# Side-chain changes in a minibinder against a glycosyltransferase

The target is a glycosyltransferase family 2 protein from Faecalibacterium prausnitzii.

Target sequence: MVYIVVPIFNTEKYLEQCLKSIHKQTYQNWKCLLVNDGSTDGCSQICETFANGDSRYVYIYEENKGLSAARNKGIECAIDFSGGGA

Starting binder sequence: QLIYFELPYPGYPKGFLAGKTEKGNIIIVAPPTPEIIEWWENITPEDIEKLAKELDKIIEEYRQ

Co-folded model of the target and the binder:
Amino acid sequence: MVYIVVPIFNTEKYLEQCLKSIHKQTYQNWKCLLVNDGSTDGCSQICETFANGDSRYVYIYEENKGLSAARNKGIECAIDFSGGGA
Amino acid sequence: QLIYFELPYPGYPKGFLAGKTEKGNIIIVAPPTPEIIEWWENITPEDIEKLAKELDKIIEEYRQ
Repeated sequence: MVYIVVPIFNTEKYLEQCLKSIHKQTYQNWKCLLVNDGSTDGCSQICETFANGDSRYVYIYEENKGLSAARNKGIECAIDFSGGGA
Repeated sequence: QLIYFELPYPGYPKGFLAGKTEKGNIIIVAPPTPEIIEWWENITPEDIEKLAKELDKIIEEYRQ
């Protein structure tokens, strides 16, 4: 399984295209963790749209703590899904 | 455990991180940037397998 962590902060300009490109690639065995770090633009709606449309997208919202924290949160969730945690 | 590393090789965009879990699952960190979009648009299943093999080599070297 491939777990894709997408750390998101005010990237509405690119986010939809990015998630569409992930959806189009031919490797099927993936799960995409959308970690929204408290965006103030349209990213929340984009995340909800993709997560509602395909169960391989998982939407995770958190208050802004910085993209490194969002990345780490996504990685922690990916470990939990894979059963590879401590 | 997860092993994280940055891949500086050609063909991997800025901000890209990859690693493996103890169970052998791949984790990719891919921010929504133009460079990452281009990468996703051009990859194949063979590219994913190549990444997995590169990670295996790095993890083996790390264990030494």

Every structure and binding outcome here came from computation rather than measurement.

Step 1. The Thr21→Asp variant's predicted binding paralleled that of the starting design. Thr21, on the binder's first strand, had only grazed target Ser82, whereas Asp formed a hydrogen bond with it. Neighbouring binder residues gained some contacts and lost others, which may have left little net benefit. The starting sequence remained the working design.

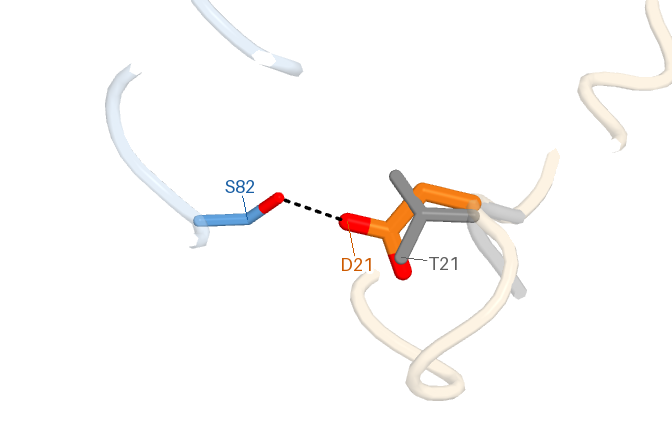
Thr21→Asp beside target Ser82, with the old side chain in gray, the new one in orange and the target in blue. Throughout, dashed lines are the polar contacts of just the one model drawn; the text follows the consensus of the predictions, so the two can differ.

Step 2. Swapping in Asn25→Phe/Ile26→Ala/Ala30→Gln was predicted to leave a far weaker binder. All three positions lay on the binder's second strand, which paired with a target strand through backbone hydrogen bonds. Phe25 and Ala26 each lost a hydrogen bond to target Met1, and the small Ala also gave up packing against target Val2. Gln30 kept the backbone bond to target Val5. One end of the pairing may have loosened, though no single change could be blamed, and all were discarded.

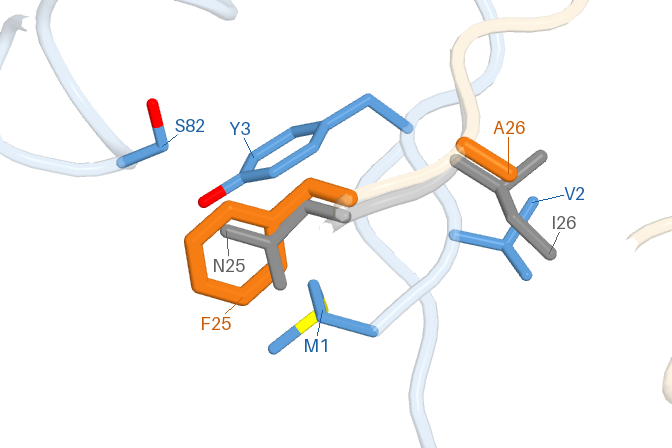
Asn25→Phe/Ile26→Ala with target Met1, Val2, Tyr3 and Ser82.

Step 3. Carrying Lys23→Asn, the binder was predicted to bind like the working design. This loop lysine had brushed target Ser82 and Gly83, and the shorter Asn made a hydrogen bond to the Ser82 backbone. Such a bond may do little more than replace one with water. The change was not kept.

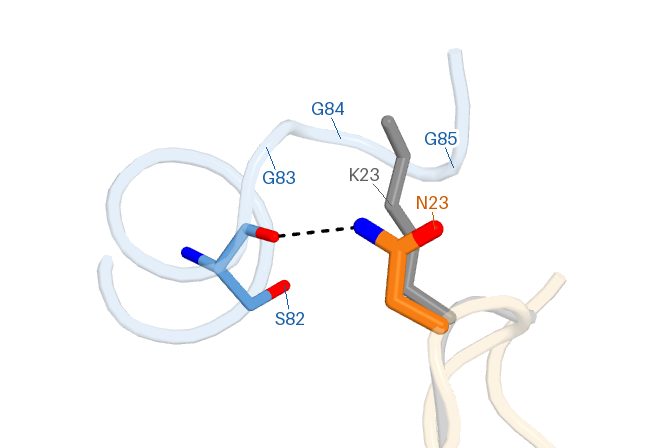
Lys23→Asn with target Ser82, Gly83, Gly84 and Gly85.

Step 4. Ile3→Glu appeared to have no real effect on computed binding. Neither side chain at this binder loop position made lasting contact with the target, which probably explains why a charge was tolerated. Binder Ile27 picked up a contact with target Ile75, but the working design stayed as it was.

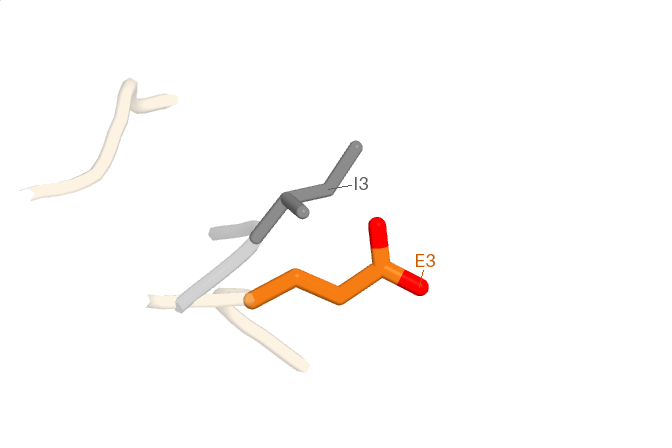
Ile3→Glu, with no target residue near enough to be drawn.

Step 5. The Lys23→Ile/Ile28→Val variant roughly matched the working design in predicted binding. Ile23 rested against target Ser82. Val28 kept the backbone bonds to target Tyr3 and Val5 while its packing moved from target Val2 to Ile4, and binder Asn25 lost its bond to target Met1. Val and Ile are both branched residues suited to strands, which may explain the tolerance. Neither change was adopted.

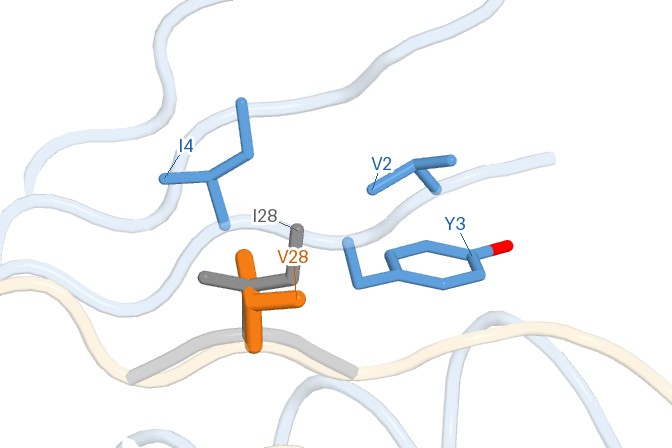
Ile28→Val with target Val2, Tyr3 and Ile4.

Step 6. Introducing Tyr4→Phe/Leu17→Glu/Ile27→Phe was predicted to make a stronger binder. In the binder's opening loop, Phe4 packed against target Ile75 as Tyr had. On the first strand, Glu17 kept Leu's contact with target Arg71 and added a salt bridge to its positive charge. On the second strand, Ile27 had touched only target Ala78, whereas the broader Phe ring also reached Tyr3 and Ile79. Both the charge pair and the wider hydrophobic contact plausibly helped, but their shares could not be separated. All three changes entered the working design.

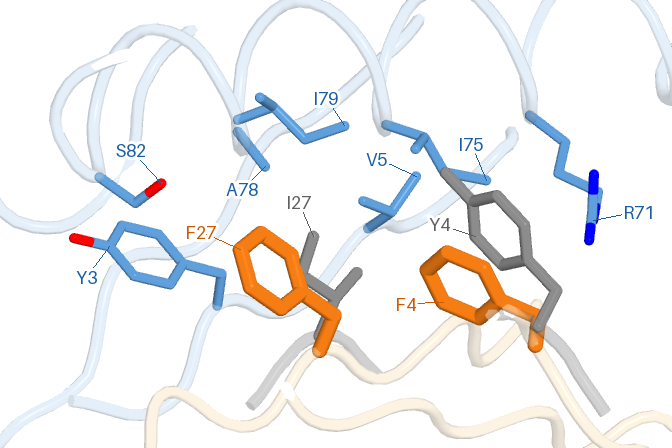
Ile27→Phe/Tyr4→Phe with target residues including Tyr3, Ile75, Ala78 and Ile79.

Step 7. With Pro32→Trp/Glu41→Gln, the binder was expected to bind far worse than the working design. Pro32, in the loop after the second strand, had nestled among target Val6, Thr11, Leu15 and Cys18. Trp reached target Ile4, Val5 and Ile22 but left Thr11 and Leu15. On the binder's first helix, Gln41 traded a hydrogen bond with target Gln17 for bonds with Ser21. The bulky indole may have fitted poorly where compact Pro had sat, despite its new contacts. The pair was rejected.

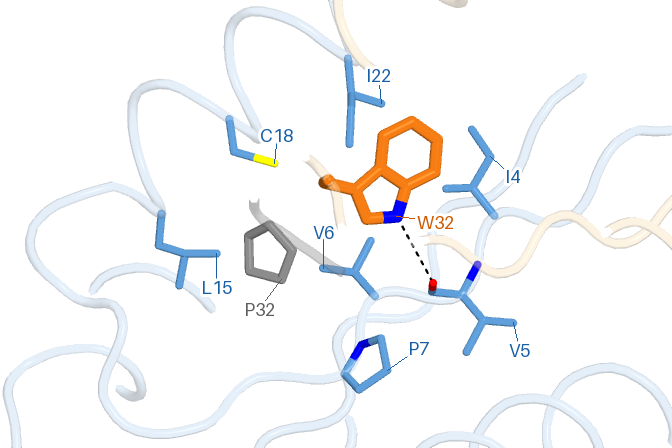
Pro32→Trp with target residues including Ile4, Val6, Leu15, Cys18 and Ile22.

Step 8. Phe27→Thr/Glu41→Tyr appeared to impair modelled binding. The small, polar Thr27 still touched target Tyr3 but no longer reached Ala78 or Ile79. Tyr41 lay against target Ser21, and the hydrogen bond to target Gln17 was gone. Uncovering the hydrophobic face of the target helix was a likely cost, although either change could have contributed. Neither was kept.

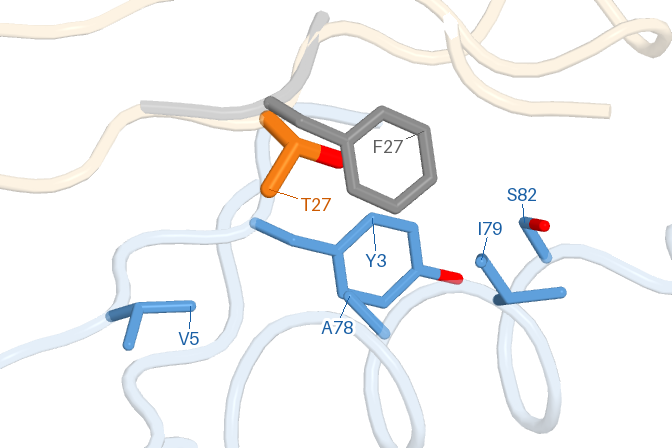
Phe27→Thr with target Tyr3, Val5, Ala78, Ile79 and Ser82.

Step 9. The Ile26→Gly/Ile28→Val/Ala30→Met variant fell far short of the working design in predicted binding. The strand's backbone bonds survived, and Val28 and Met30 both packed against target Ile4, but binder Phe27 lost target Ala78 and Ile79. Because Val28 had been tolerated in step 5, the other two changes were likelier causes. Flexible Gly is a poor strand former and may have unsettled the neighbouring ring. The set was dropped.

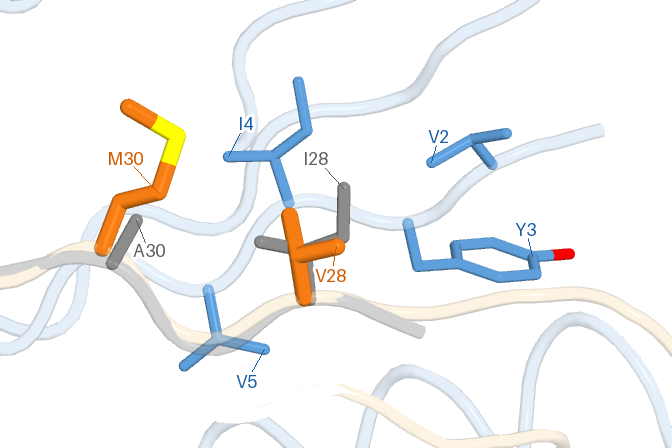
Ile28→Val/Ala30→Met with target Val2, Tyr3, Ile4 and Val5.

Step 10. Swapping in Thr21→Asp/Lys23→Asn was predicted to give a stronger binder. Neither old residue held a lasting target contact in this design. Afterwards, Asp21 merely skimmed target Ser82 and Asn23 remained free, while the distant binder Pro45 gained a contact with target Tyr27. These contacts did not explain the gain. Each change alone had been neutral in the starting design, so their combination or the altered background may have mattered. Both were carried forward.

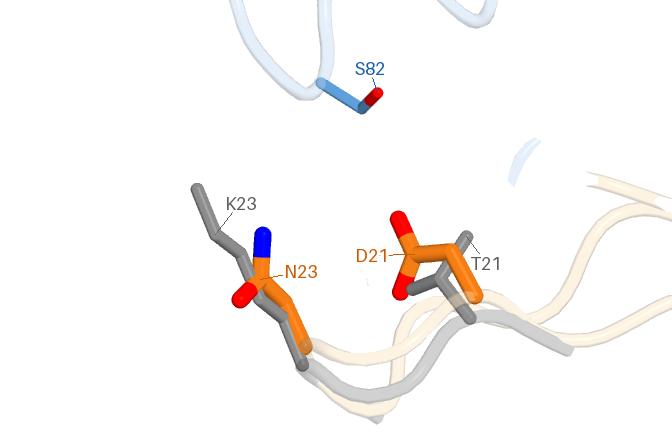
Thr21→Asp/Lys23→Asn with target Ser82.

Step 11. Carrying Ala30→His, the binder was predicted to bind better than the working design. His kept the second strand's backbone bond to target Val5 and laid its ring against target Ile4, which Ala had not reached. Binder Val29 also gained packing on target Val5, though packing on target Pro7, Gln25 and Arg71 thinned elsewhere. The ring probably filled space beside the paired strands. Gln and Met had appeared here only alongside other changes, so whether size alone would suffice remained open. His30 joined the working design.

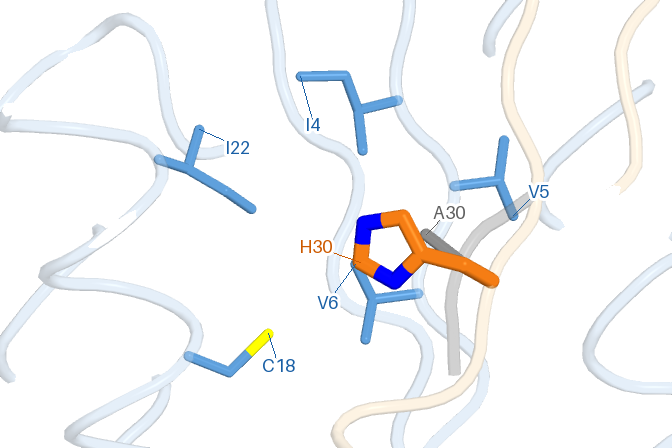
Ala30→His with target Ile4, Val5, Val6, Cys18 and Ile22.

Step 12. Phe4→Tyr/Phe27→Tyr appeared to weaken computed binding. Each change added just a hydroxyl. Binder Tyr27 kept its packing with target Tyr3, Ala78 and Ile79 and formed a hydrogen bond with Ser82, while binder Tyr4 lost hold of target Ile75. Polar groups may suit this largely hydrophobic patch poorly, although Tyr4 had reached Ile75 in the starting design. Both phenylalanines stayed.

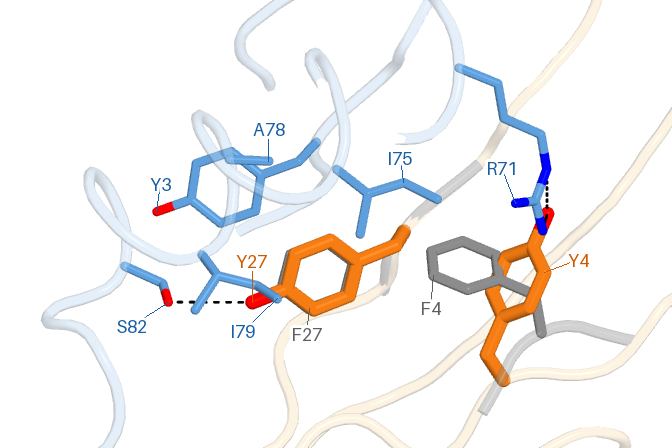
Phe27→Tyr/Phe4→Tyr with target residues including Tyr3, Ile75, Ile79 and Ser82.

Step 13. The Leu2→Met/Val29→Ser variant underperformed the working design in predicted binding. In the opening loop, Met2 preserved Leu's contact with target Ile79. Val29, on the second strand, had fitted against target Val5, Pro7, Arg71 and Ile75, whereas Ser only grazed the first three. Losing this nonpolar packing seemed the likelier cause, and the pair was set aside.

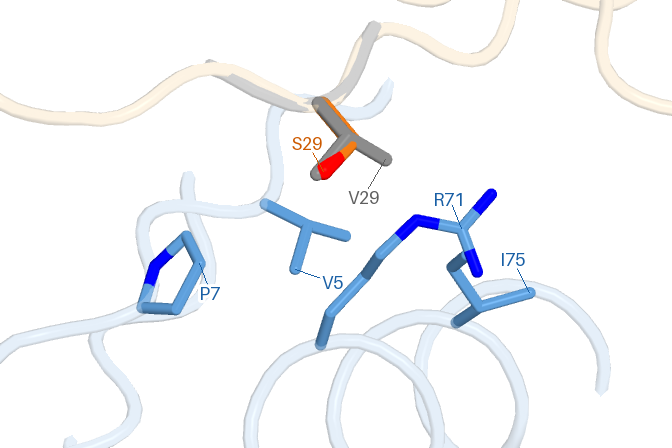
Val29→Ser with target Val5, Pro7, Arg71 and Ile75.

Step 14. Introducing Pro32→Lys was predicted to leave a far weaker binder. Lys abandoned all of proline's contacts with target Val6, Thr11, Leu15 and Cys18 and only brushed Pro7 and Leu67. Nearby, binder His30 lost target Ile4 and binder Ile37 lost target Tyr14. As a lone change, it showed the importance of this position directly. With step 7, it suggested that the mostly nonpolar site favored a small, rigid residue. Pro32 was retained.

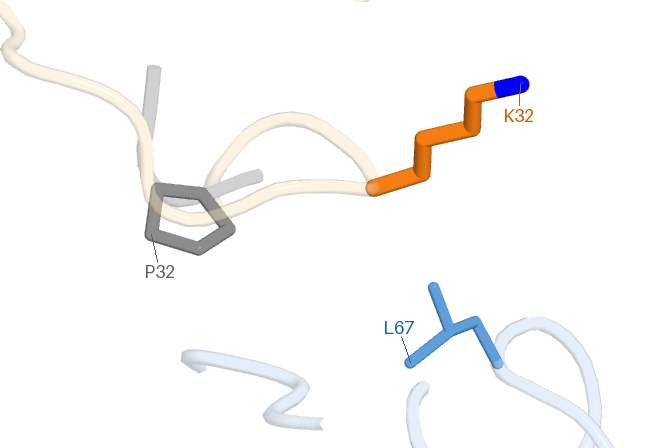
Pro32→Lys near target Leu67, with the old binder laid onto the new pose.

Step 15. With Ile37→Tyr/Glu41→Pro, the binder was expected to bind far worse than the working design. Ile37, on the first helix, had packed against target Tyr14, Gln17 and Cys18, but Tyr kept only Tyr14. Pro41 rested on target Ser21, which Glu had only skimmed. The larger ring may have fitted badly, and Pro, lacking a backbone amide hydrogen, may have disturbed the helix. Both changes were discarded.

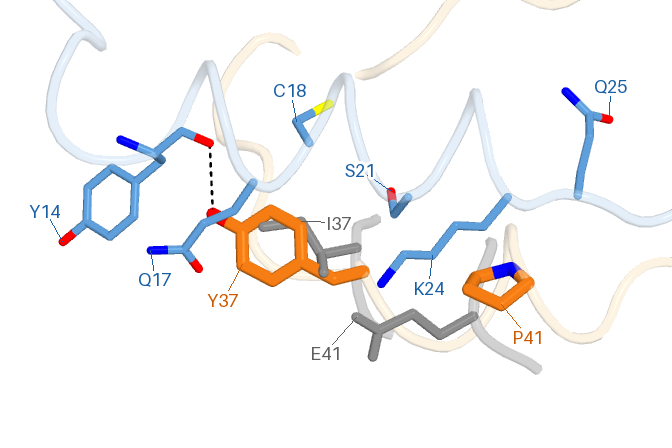
Ile37→Tyr/Glu41→Pro with target residues including Tyr14, Gln17, Cys18 and Ser21.

Step 16. Asn25→Ile/Pro34→Ile appeared to impair modelled binding severely. The binder shifted on the target, and Ile25 took over the backbone bonds to target Met1 and Tyr3 that binder Ile26 had made. Binder Phe27 lost target Tyr3, and Ile34 gave up proline's packing on target Tyr14, only grazing Gln17. This suggested that the strand had slipped out of register, though either change could have triggered it. Neither was kept.

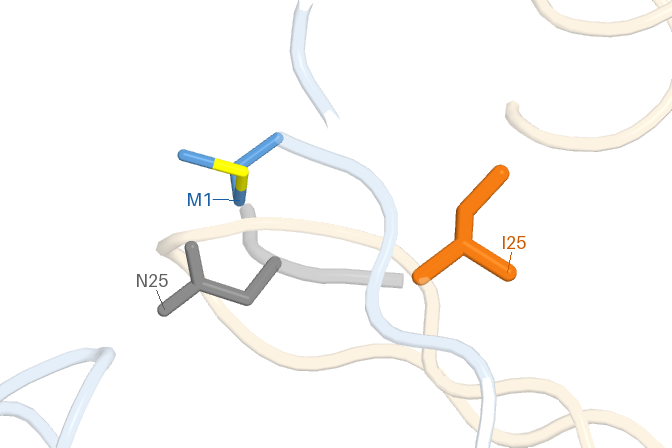
Asn25→Ile near target Met1, with the old binder laid onto the new pose.

Step 17. The Asp21→Arg variant's predicted binding paralleled that of the working design. Asp had lightly touched target Ser82, and Arg made similarly faint contact with target Ile79 and Ser82, while binder Asn25 regained its hydrogen bond to target Met1. Tolerance of a charge reversal suggested that binder position 21 did not need a negative charge. Asp21 stayed.

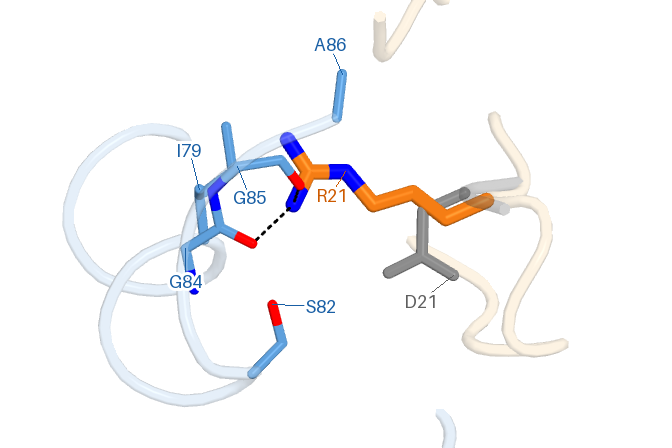
Asp21→Arg with target Ile79, Ser82, Gly84, Gly85 and Ala86.

The best design overall was the one reached in step 11. It carried Tyr4→Phe/Leu17→Glu/Thr21→Asp/Lys23→Asn/Ile27→Phe/Ala30→His and was predicted to bind far better than the start, with a confidently modelled interface.

Final binder sequence: QLIFFELPYPGYPKGFEAGKDENGNIFIVHPPTPEIIEWWENITPEDIEKLAKELDKIIEEYRQ

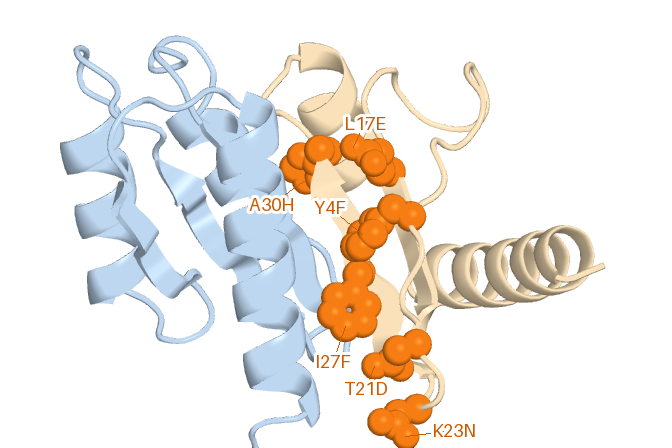
The whole final complex, with the target in pale blue, the binder in pale orange and the side chains that differ from the start as orange spheres.

The predictions favored a binder whose second strand paired, through positions 26, 28 and 30, with the backbone of target Met1, Tyr3 and Val5. The preferred side chains were Ile at 26, Ile or Val at 28, and His at 30 against target Ile4. On the strand's other face, they favored Phe27 spanning target Tyr3, Ala78 and Ile79, and Val29 against target Val5, Pro7 and Ile75. Nonpolar binder Leu2 and Phe4 covered more of the target helix, and binder Glu17 paired with target Arg71, although the benefits of Phe4, Glu17 and Phe27 were never isolated.

Beyond the strand, the predictions favored compact Pro32, with Pro34 and Ile37 meeting the target around Tyr14. Binder Trp40 packed against target Ile4, Ser21, Ile22 and Gln25 but was never varied. Binder positions 3, 21 and 23 were permissive, though Asp21 and Asn23 helped as a pair. The clearest thing to avoid was replacing Pro32 with a long, charged side chain. Combined changes also argued against bulky rings at binder positions 32 and 37, small residues at 26, small polar ones at 27 and 29, tyrosines at both 4 and 27, proline at 41, and hydrophobic replacements for Asn25.